The starting design is a 122-residue nanobody that sits against a helix of nitrogen regulatory protein P-II from Sediminispirochaeta, touching it through all three CDR loops and part of the framework. Every structure and outcome here is computed, so each statement about binding is a prediction from a modelled interface.

Target: MYYMILEVADSDLKEDIFLALQSIGITHASTFDGQDISGALSDELNLFSGFFRGDKIERGELMVITAQVRTREQVRDLLTNLREAEIDIDRQDIINLTLIPAVMTFSSHHGFFEEGDS

Starting design: QVQLQESGGGLVQAGGSLRLSCAAAGRDFSKLSMGWFRQAPGKEREFVGTMAAKSHRKYYADSVKGRFIISRDNAKNTVYLQMNSLKPEDTAVYYCAAVDDYWFINIEQYYWGQGTQVTVSS

Backbone model:
């Protein structure tokens, strides 16, 4: 079992990402709205100017999706399906994905898993 | 509220083709993600393919890639499933499904048609 963290820098892809998750059998996932602040942190002037003027900090929208996934292959299939749908995930930082091995997981749909079970 | 009505099912020989239609009513069709699922006897309902409402991008199950094509006609409020190179294992009841952007992952919250039978003889 793995914990997937998927960051999507294009809010126009929300629908496509959710349908792609469904296409590989991921039916339990969570999403959070966020902002990528890397540009604001590295651009001292933009961060400073936005704060003093009361303007909204101008950043790329970020959608974070989290899910428990069974295998690394599920994630490779997700990326393959996005590419096959003609989403250029290899260009710019549109998508960032991290898999974290889970020592232990619980959910109502698959119960309790520990590392070394099965 | 969305109402879905499938049509175009029937009996077809292996290797043949069939085109399913799904007419939608009750909501702005152009804002619905439309898809197809199927259920063979004694099996769970299985994902076949979907088309995103906004981007019109298509996502398919591995078992149908290269053989099935989803399309839509917003003027007729209709989604289609073109099924080519049909195999006996494609035999199932095919369901049209529609979703708005709140419920993409939870298929129990989708709008469902009543289904149309597809039978592929060997």
């Amino acid at each position: 079992m793995y914990y997937m963290i998927l960051e999507v820098a294009d809010s126009d892809l929300k629908e496509d990402i959710f349908l792609a998750l469904q296409s590989i059998g991921i039916t339990h996932a969570s999403t959070f709205d966020g902002q990528d602040i890397s540009g604001a942190l590295s651009d001292e002037l933009n961060l400073f100017s936005g704060f003093f003027r009361g303007d909204k900090i101008e950043r790329g929208e970020l959608m974070v999706i989290t899910a428990q996934v069974r295998t690394r292959e599920q994630v490779r299939d997700l990326l393959t399906n996005l590419r096959e749908a003609e989403i250029d995930i290899d260009r710019q930082d549109i998508i960032n994905l991290t898999l974290i091995p889970a020592v232990m997981t619980f959910s109502s749909h698959h119960g309790f898993f520990e590392e070394g079970d099965s | 509220q969305v109402q879905l009505q499938e049509s175009g099912g029937g009996l077809v020989q292996a290797g043949g083709s069939l085109r399913l239609s799904c007419a939608a009513a009750g909501r702005d069709f152009s804002k619905l993600s439309m898809g197809w699922f199927r259920q063979a006897p004694g099996k769970e309902r299985e994902f076949v393919g979907t088309m995103a409402a906004k981007s019109h991008r298509k996502y398919y199950a591995d078992s149908v890639k290269g053989r099935f094509i989803i399309s839509r006609d917003n003027a007729k409020n209709t989604v289609y499933l073109q099924m080519n190179s049909l195999k006996p294992e494609d035999t199932a009841v095919y369901y049209c499904a529609a979703v708005d952007d709140y419920w993409f992952i939870n298929i129990e919250q989708y709008y469902w048609g009543q289904g149309t039978q597809v039978t592929v003889s060997s």

Numbering is sequential along each chain, not by an antibody scheme. The binder's CDR1 and CDR2 meet target E15, D16 and L19, with CDR2 also reaching A85, while CDR3 lies by target Q22, T27 and H28. Each step mutates the binder and is compared with the template, the best design so far.

Problem: Binder Y59 in CDR2 hydrogen-bonds to target D16 and packs against L19, A20 and A85. I105 in CDR3 touches target T27 and H28. Tell me if Y59D with I105N compromises predicted binding.

Solution: Yes, severely, and no reliable pose emerges. Both mutations remove nonpolar surface, and the new aspartate may repel target D16.

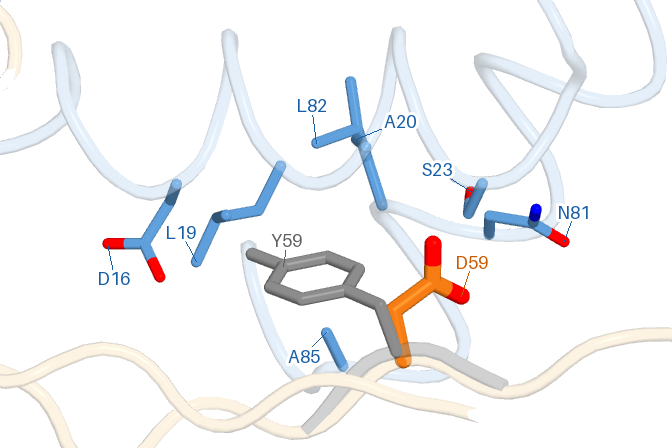
Y59D laid onto the template's pose near target D16, L19 and A85, with the old side chain gray, the new one orange and target residues blue. Only one of the repeated predictions is pictured each time, with dashes for its possible hydrogen bonds; a bond that most other predictions lack is treated as absent in the text.

Problem: In CDR3, F104 only grazes target F18, while Y110 hydrogen-bonds to and rests on target Q22. Indicate whether F104I with Y110H raises, lowers or preserves predicted binding.

Solution: It raises it, and this becomes the template. I104 nestles against target E15, F18, L19 and Q22, and its backbone hydrogen-bonds to Q22, which H110 hardly reaches. The branched side chain probably fits the helix better than the ring, though neither mutation is tried alone.

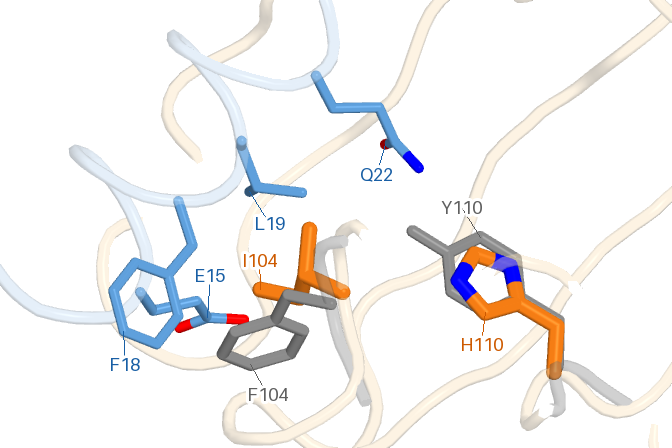
F104I and Y110H beside target E15, F18, L19 and Q22.

Problem: S33 in CDR1 hydrogen-bonds to target E15. R57 in CDR2 forms a salt bridge with target D16, hydrogen-bonds to the A85 backbone and touches I87, and Y59 also holds D16. Is the interaction likely to be reinforced by S33A, R57S and Y59Q?

Solution: No, likely undermined. A33 touches target L19, S57 hydrogen-bonds to D16, and Q59 bonds to S23 and the N81 backbone. These apparently cannot replace the salt bridge, the tyrosine ring and the contacts I104 loses with target F18 and L19.

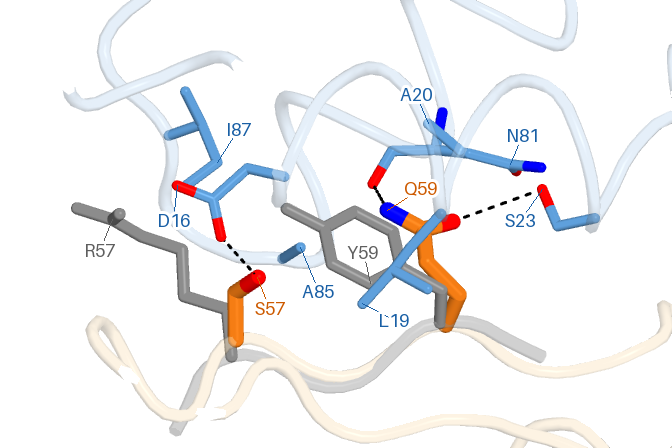
Y59Q and R57S among target D16, S23, N81 and I87.

Problem: R57 pairs with target D16, and I105 now lies against target Q22, T27, H28 and A29. Sort R57L with I105S into one of three predicted bins: stronger binder, weaker binder or no change.

Solution: Much weaker binder, without a dependable pose. Leucine cannot pair with an acid and serine offers little to pack, so two separate patches probably suffer.

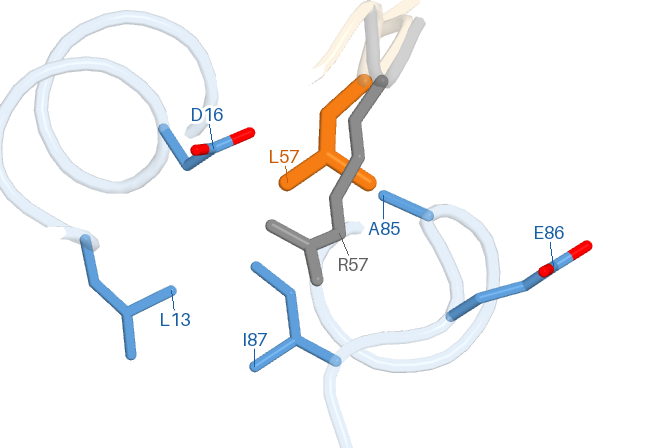
R57L laid onto the template's pose near target D16, A85 and I87.

Problem: S33 bonds to target E15, and I105 rests by the target's T27 loop. I need a binder predicted to be at least as good as the template. Does S33Y with I105Y clear that bar?

Solution: No, it falls far short, and the model cannot place it with confidence. One or both rings may be too bulky.

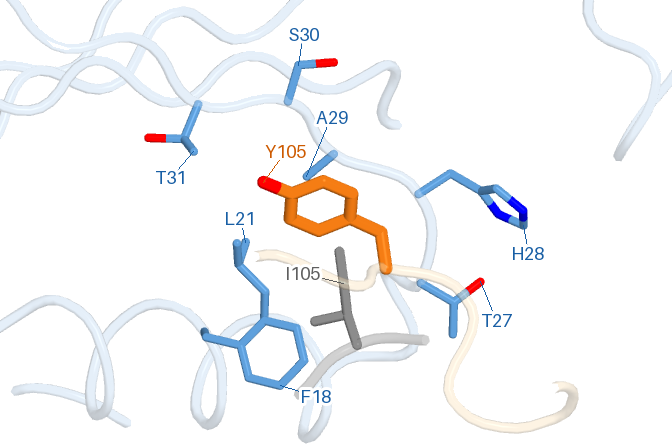
I105Y near target F18, L21, T27 and H28.

Problem: Y59 bonds to target D16 and covers L19, A20 and A85, while H110 just brushes target Q22. Does Y59I with H110F bring about stronger predicted binding?

Solution: No, it weakens. F110 gains packing on target F18 and Q22, and I59 touches L19, A20 and N81 but loses D16. Binder K54 also loses its salt bridge to target D12, and I104 leaves L19. Hydrophobic bulk alone seems a poor substitute for tyrosine.

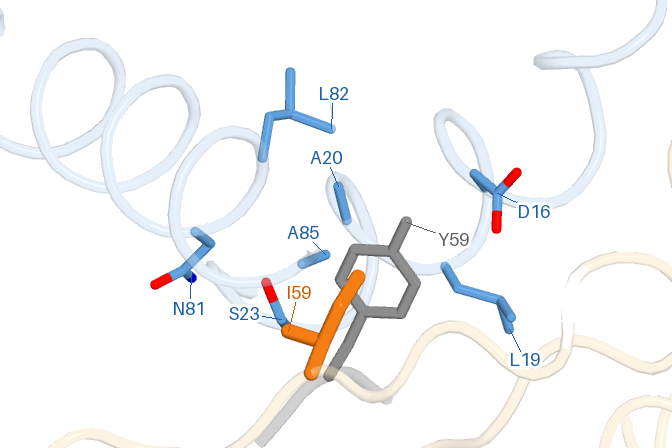
Y59I near target D16, L19, A20 and N81.

Problem: K58 in CDR2 scarcely touches target A85, and D101 in CDR3 lies against target E15. Tell me if K58P with D101N compromises predicted binding.

Solution: Yes, it does. Both positions keep their contacts, but I104 slips off target F18 and L19, while binder N106 and I107 pick up target H28 and F18. The shift in CDR3 may be the cost, or proline may strain CDR2.

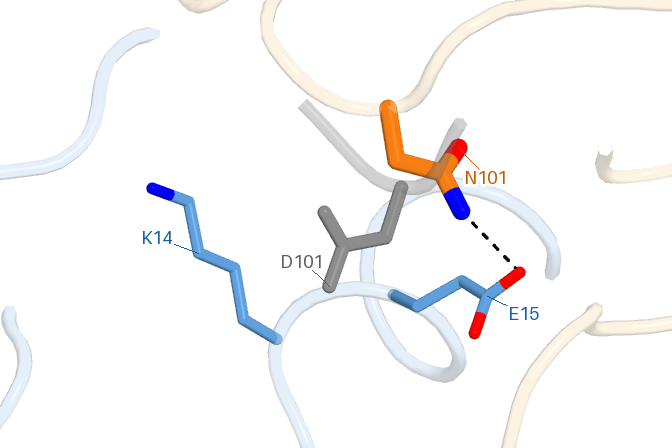
D101N beside target K14 and E15.

Problem: Y59 bridges target D16 and the nonpolar patch beside it, and I104 contacts target E15, F18, L19 and Q22. Indicate whether Y59M with I104L raises, lowers or preserves predicted binding.

Solution: It lowers it sharply. M59 touches target D16, A20 and A85 without the hydrogen bond, and L104 keeps only F18. Since leucine and isoleucine are isomers, shape probably matters at 104, though the missing tyrosine may share the blame.

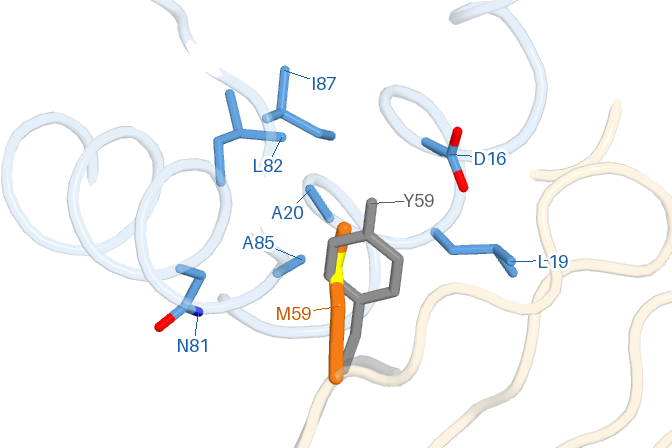
Y59M near target D16, L19, A20 and A85.

Problem: R57 and Y59 both engage target D16, and D101 touches target E15. Is the interaction likely to be reinforced by R57K, Y59D and D101Q?

Solution: No, likely badly undermined, with no trustworthy pose. Lysine keeps the charge but has less reach for hydrogen bonding, and D59 again puts an acid near target D16, a plausible source of repulsion.

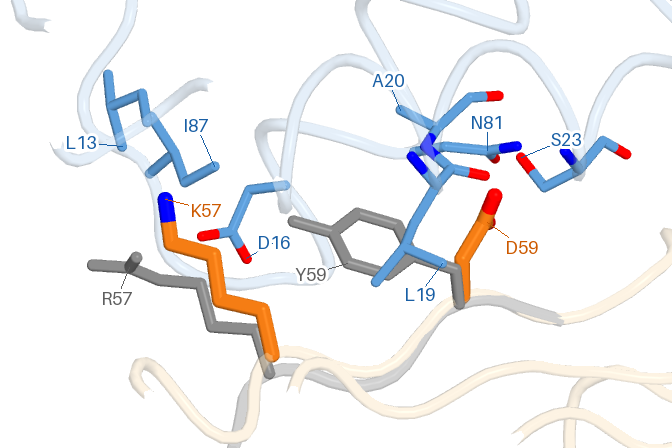
Y59D and R57K laid onto the template's pose near target D16, L19 and I87.

Problem: S33 bonds to target E15, and Y59 to target D16 while covering L19. Sort S33W with Y59S by prediction: stronger binder, weaker binder or no change.

Solution: Far weaker binder, and its placement is uncertain. Tryptophan probably crowds a small site, while serine leaves the tyrosine's space empty.

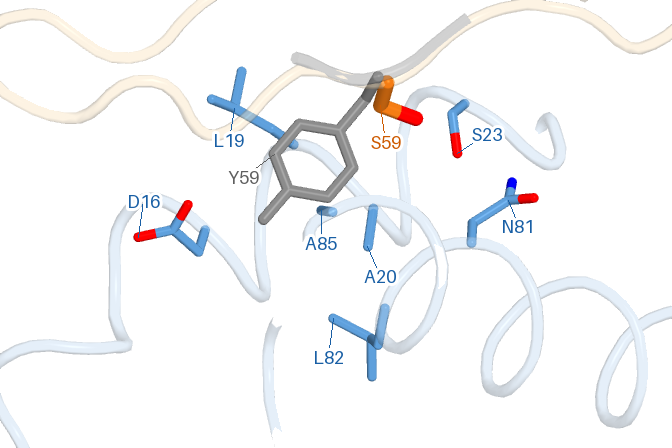
Y59S laid onto the template's pose near target D16, L19 and A85.

Problem: S33 hydrogen-bonds to target E15, and K58 is at the fringe of target A85. I need predicted binding at least equal to the template's. Does S33A with K58T clear that bar?

Solution: Yes, it roughly matches it, and the template stays. A33 trades the hydrogen bond for contact with target L19, and T58 remains peripheral. This suggests that S33A was not the main trouble when paired with R57S and Y59Q.

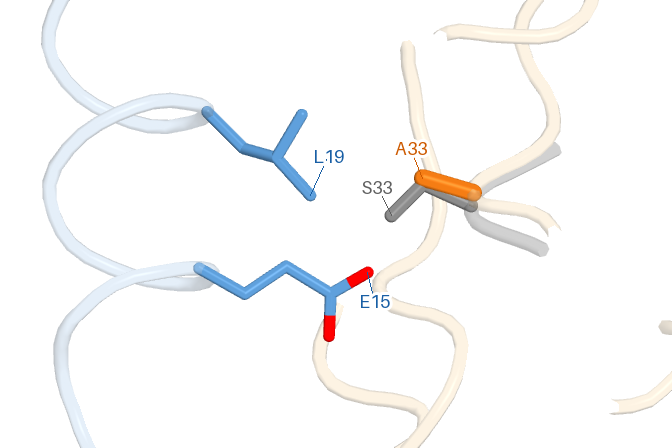
S33A beside target E15 and L19.

Problem: In CDR2, T50 touches target L19, the A53 backbone hydrogen-bonds to target E15, and Y59 holds target D16. Do T50N, A53P and Y59S bring about stronger predicted binding?

Solution: No, it weakens greatly, and no convincing pose remains. Proline has no backbone NH to offer target E15, and the other two mutations likely strip cover from L19.

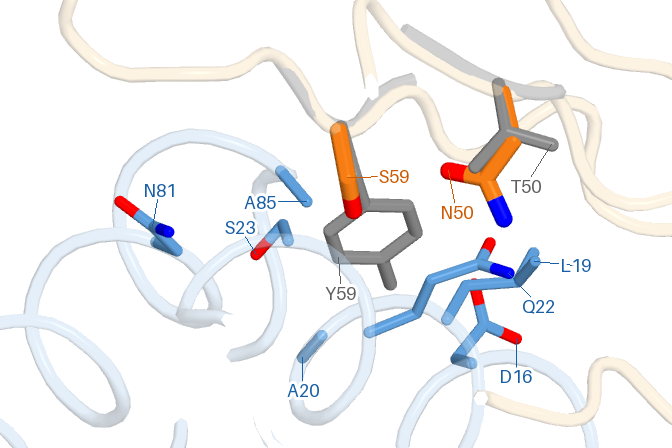
Y59S and T50N laid onto the template's pose near target D16, L19 and Q22.

Problem: Binder S30 in CDR1 makes no lasting contact, D101 touches target E15, and I105 spans target Q22 and T27 to A29. Tell me if S30E, D101V and I105L compromise predicted binding.

Solution: They don't; they strengthen it, and all three enter the template. E30 stays free, V101 rests on target E15, and L105 settles on target L21 and Q22. Removing an acid beside E15 may help, as may leucine's fit to the helix, but their shares are unknown.

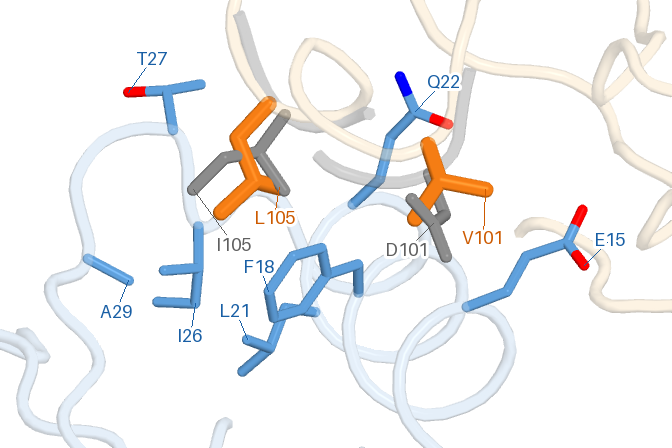
I105L and D101V with target E15, L21, Q22 and T27.

Problem: Neither M34 in CDR1 nor Y102 in CDR3 steadily touches the target. Indicate whether M34A with Y102E raises, lowers or preserves predicted binding.

Solution: It raises it, and both are carried forward. Neither new residue makes a steady contact either, so the contacts do not explain the gain.

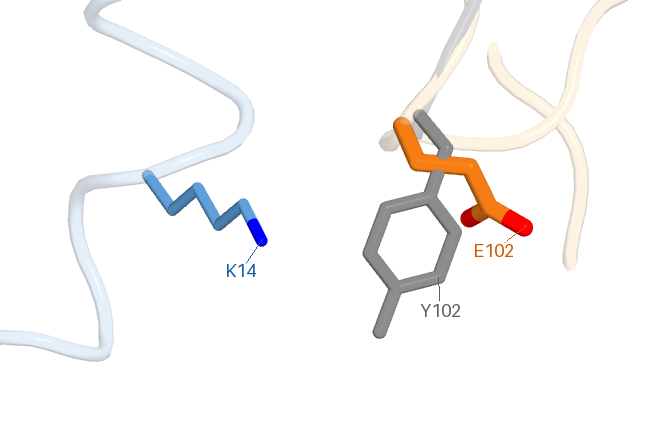
Y102E near target K14.

Problem: T50 touches target L19, the K54 backbone bonds to target E15, and R57 links target D16 and A85. Is the interaction likely to be reinforced by T50P, K54L and R57Y?

Solution: No, likely much undermined. P50 and L54 retain those contacts, but Y57 leaves target D16 for E84 and A85, and S33 loses target E15 and L19. The missing salt bridge is a plausible cause.

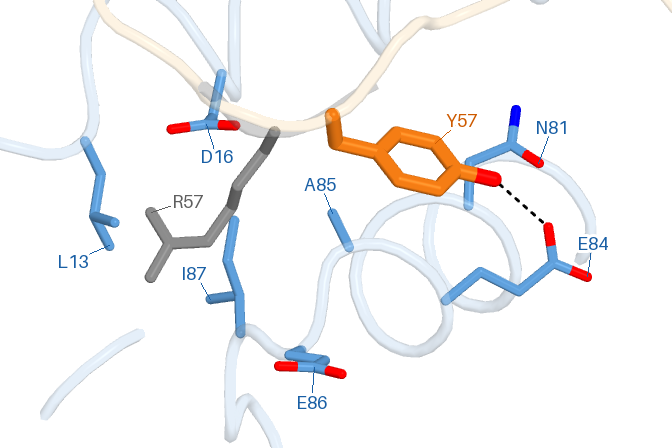
R57Y among target D16, E84, A85 and I87.

Problem: K54 bonds to target E15 through its backbone, I104 sits over target F18 and L19, and L105 meets target L21 and Q22. Sort K54Y, I104K and L105V together by prediction: stronger binder, weaker binder or no change.

Solution: Much weaker binder. Y54 keeps the backbone bond, but K104 and V105 both come away from the target. A charge likely suits this nonpolar patch poorly, and valine may be too short.

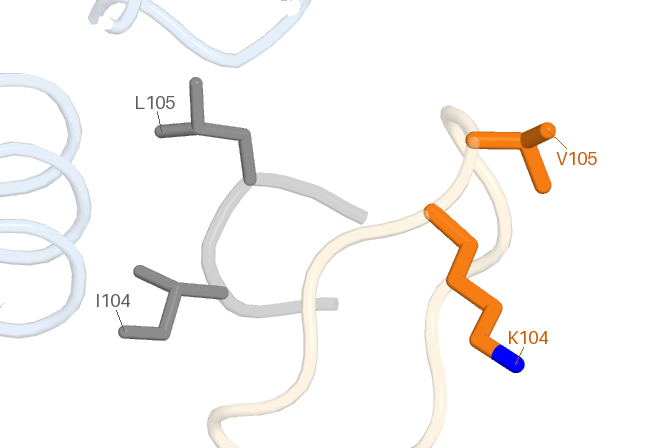
I104K and L105V with the old binder laid onto the new pose, and no target residue close enough to draw.

Problem: S33 contacts target E15 and L19, while I107 in CDR3 has no steady partner. I need predicted binding no worse than the template's. Does S33A with I107L clear that bar?

Solution: Yes, it is about level, and the template is unchanged. A33 keeps target L19, and L107 only skims Q22. Again, small size seems to matter more at 33 than the hydroxyl does.

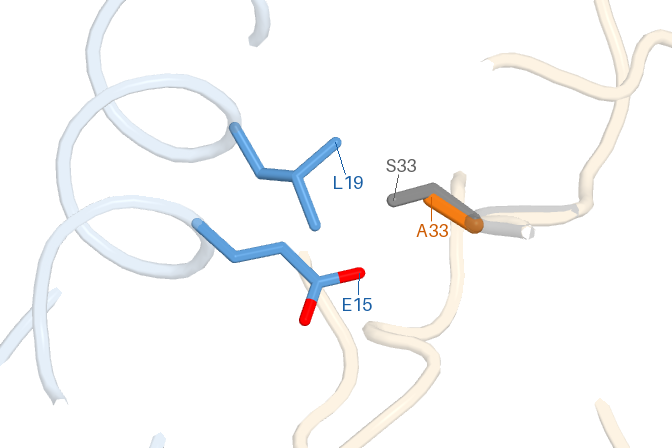
S33A next to target E15 and L19.

Problem: T50 and Y59 both touch target L19, and L105 rests on target L21 and Q22. Do T50Y, Y59R and L105N bring about stronger predicted binding?

Solution: No, it drops steeply, leaving no credible pose. Crowding at 50 and polar groups on two packing surfaces could each contribute.

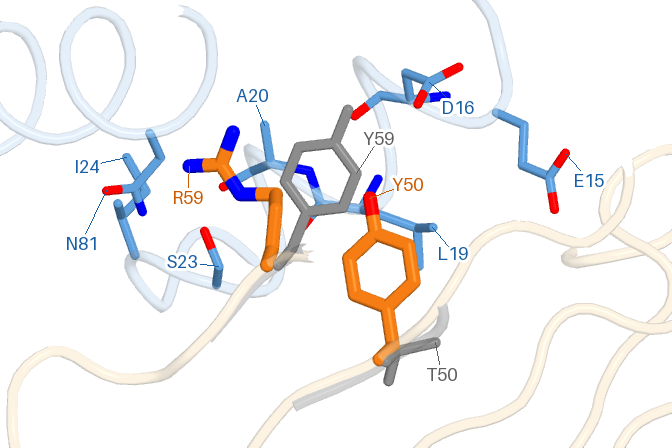
Y59R and T50Y laid onto the template's pose near target D16, L19 and S23.

Problem: S33 bonds to target E15, S55 in CDR2 bonds to target D16, and L105 packs against target L21. Tell me if S33D, S55V and L105P compromise predicted binding.

Solution: Yes, heavily, and the pose is unresolved. Aspartate may repel target E15, valine lacks a hydroxyl for D16, and proline may distort CDR3.

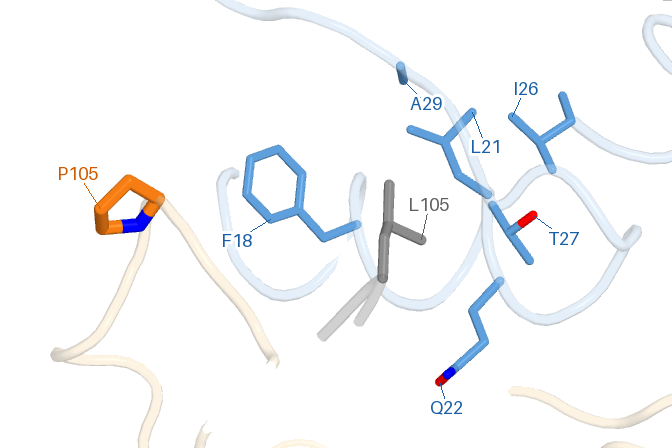
L105P laid onto the template's pose near target F18, L21 and Q22.

The best design carries S30E, M34A, D101V, Y102E, F104I, I105L and Y110H. It has a confidently modelled interface and is predicted to bind far better than the start.

Final design: QVQLQESGGGLVQAGGSLRLSCAAAGRDFEKLSAGWFRQAPGKEREFVGTMAAKSHRKYYADSVKGRFIISRDNAKNTVYLQMNSLKPEDTAVYYCAAVDVEWILNIEQHYWGQGTQVTVSS

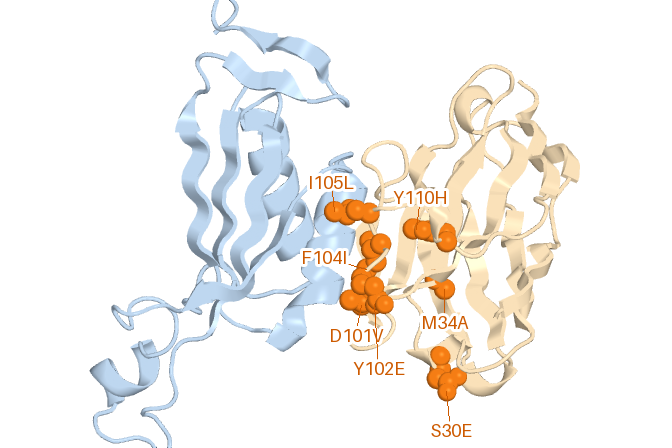
The whole final complex, with the target pale blue, the binder pale orange and side chains that differ from the start as orange spheres.

The predictions favor a binder that answers the target's acidic E15 and D16 with hydrogen bonds and positive charge. The backbones of binder residues 53 and 54 meet E15, while S55, R57 and Y59 converge on D16. Arginine at 57 and tyrosine at 59 also reach target A85, and every variant replacing either fares worse, though always alongside other mutations. In the framework, F47 packs against target Q22 and S23, and K65 pairs with E84.

Along target F18, L19, L21 and Q22, the predictions favor well-fitted aliphatic side chains: isoleucine at binder position 104 and leucine at 105. Position 33 does best small, as serine or alanine, and valine suits 101 beside target E15. They argue against bulky rings at 33 and 50, new acids facing target E15 or D16, polar replacements at 104 and 105, and proline in the contacting loops.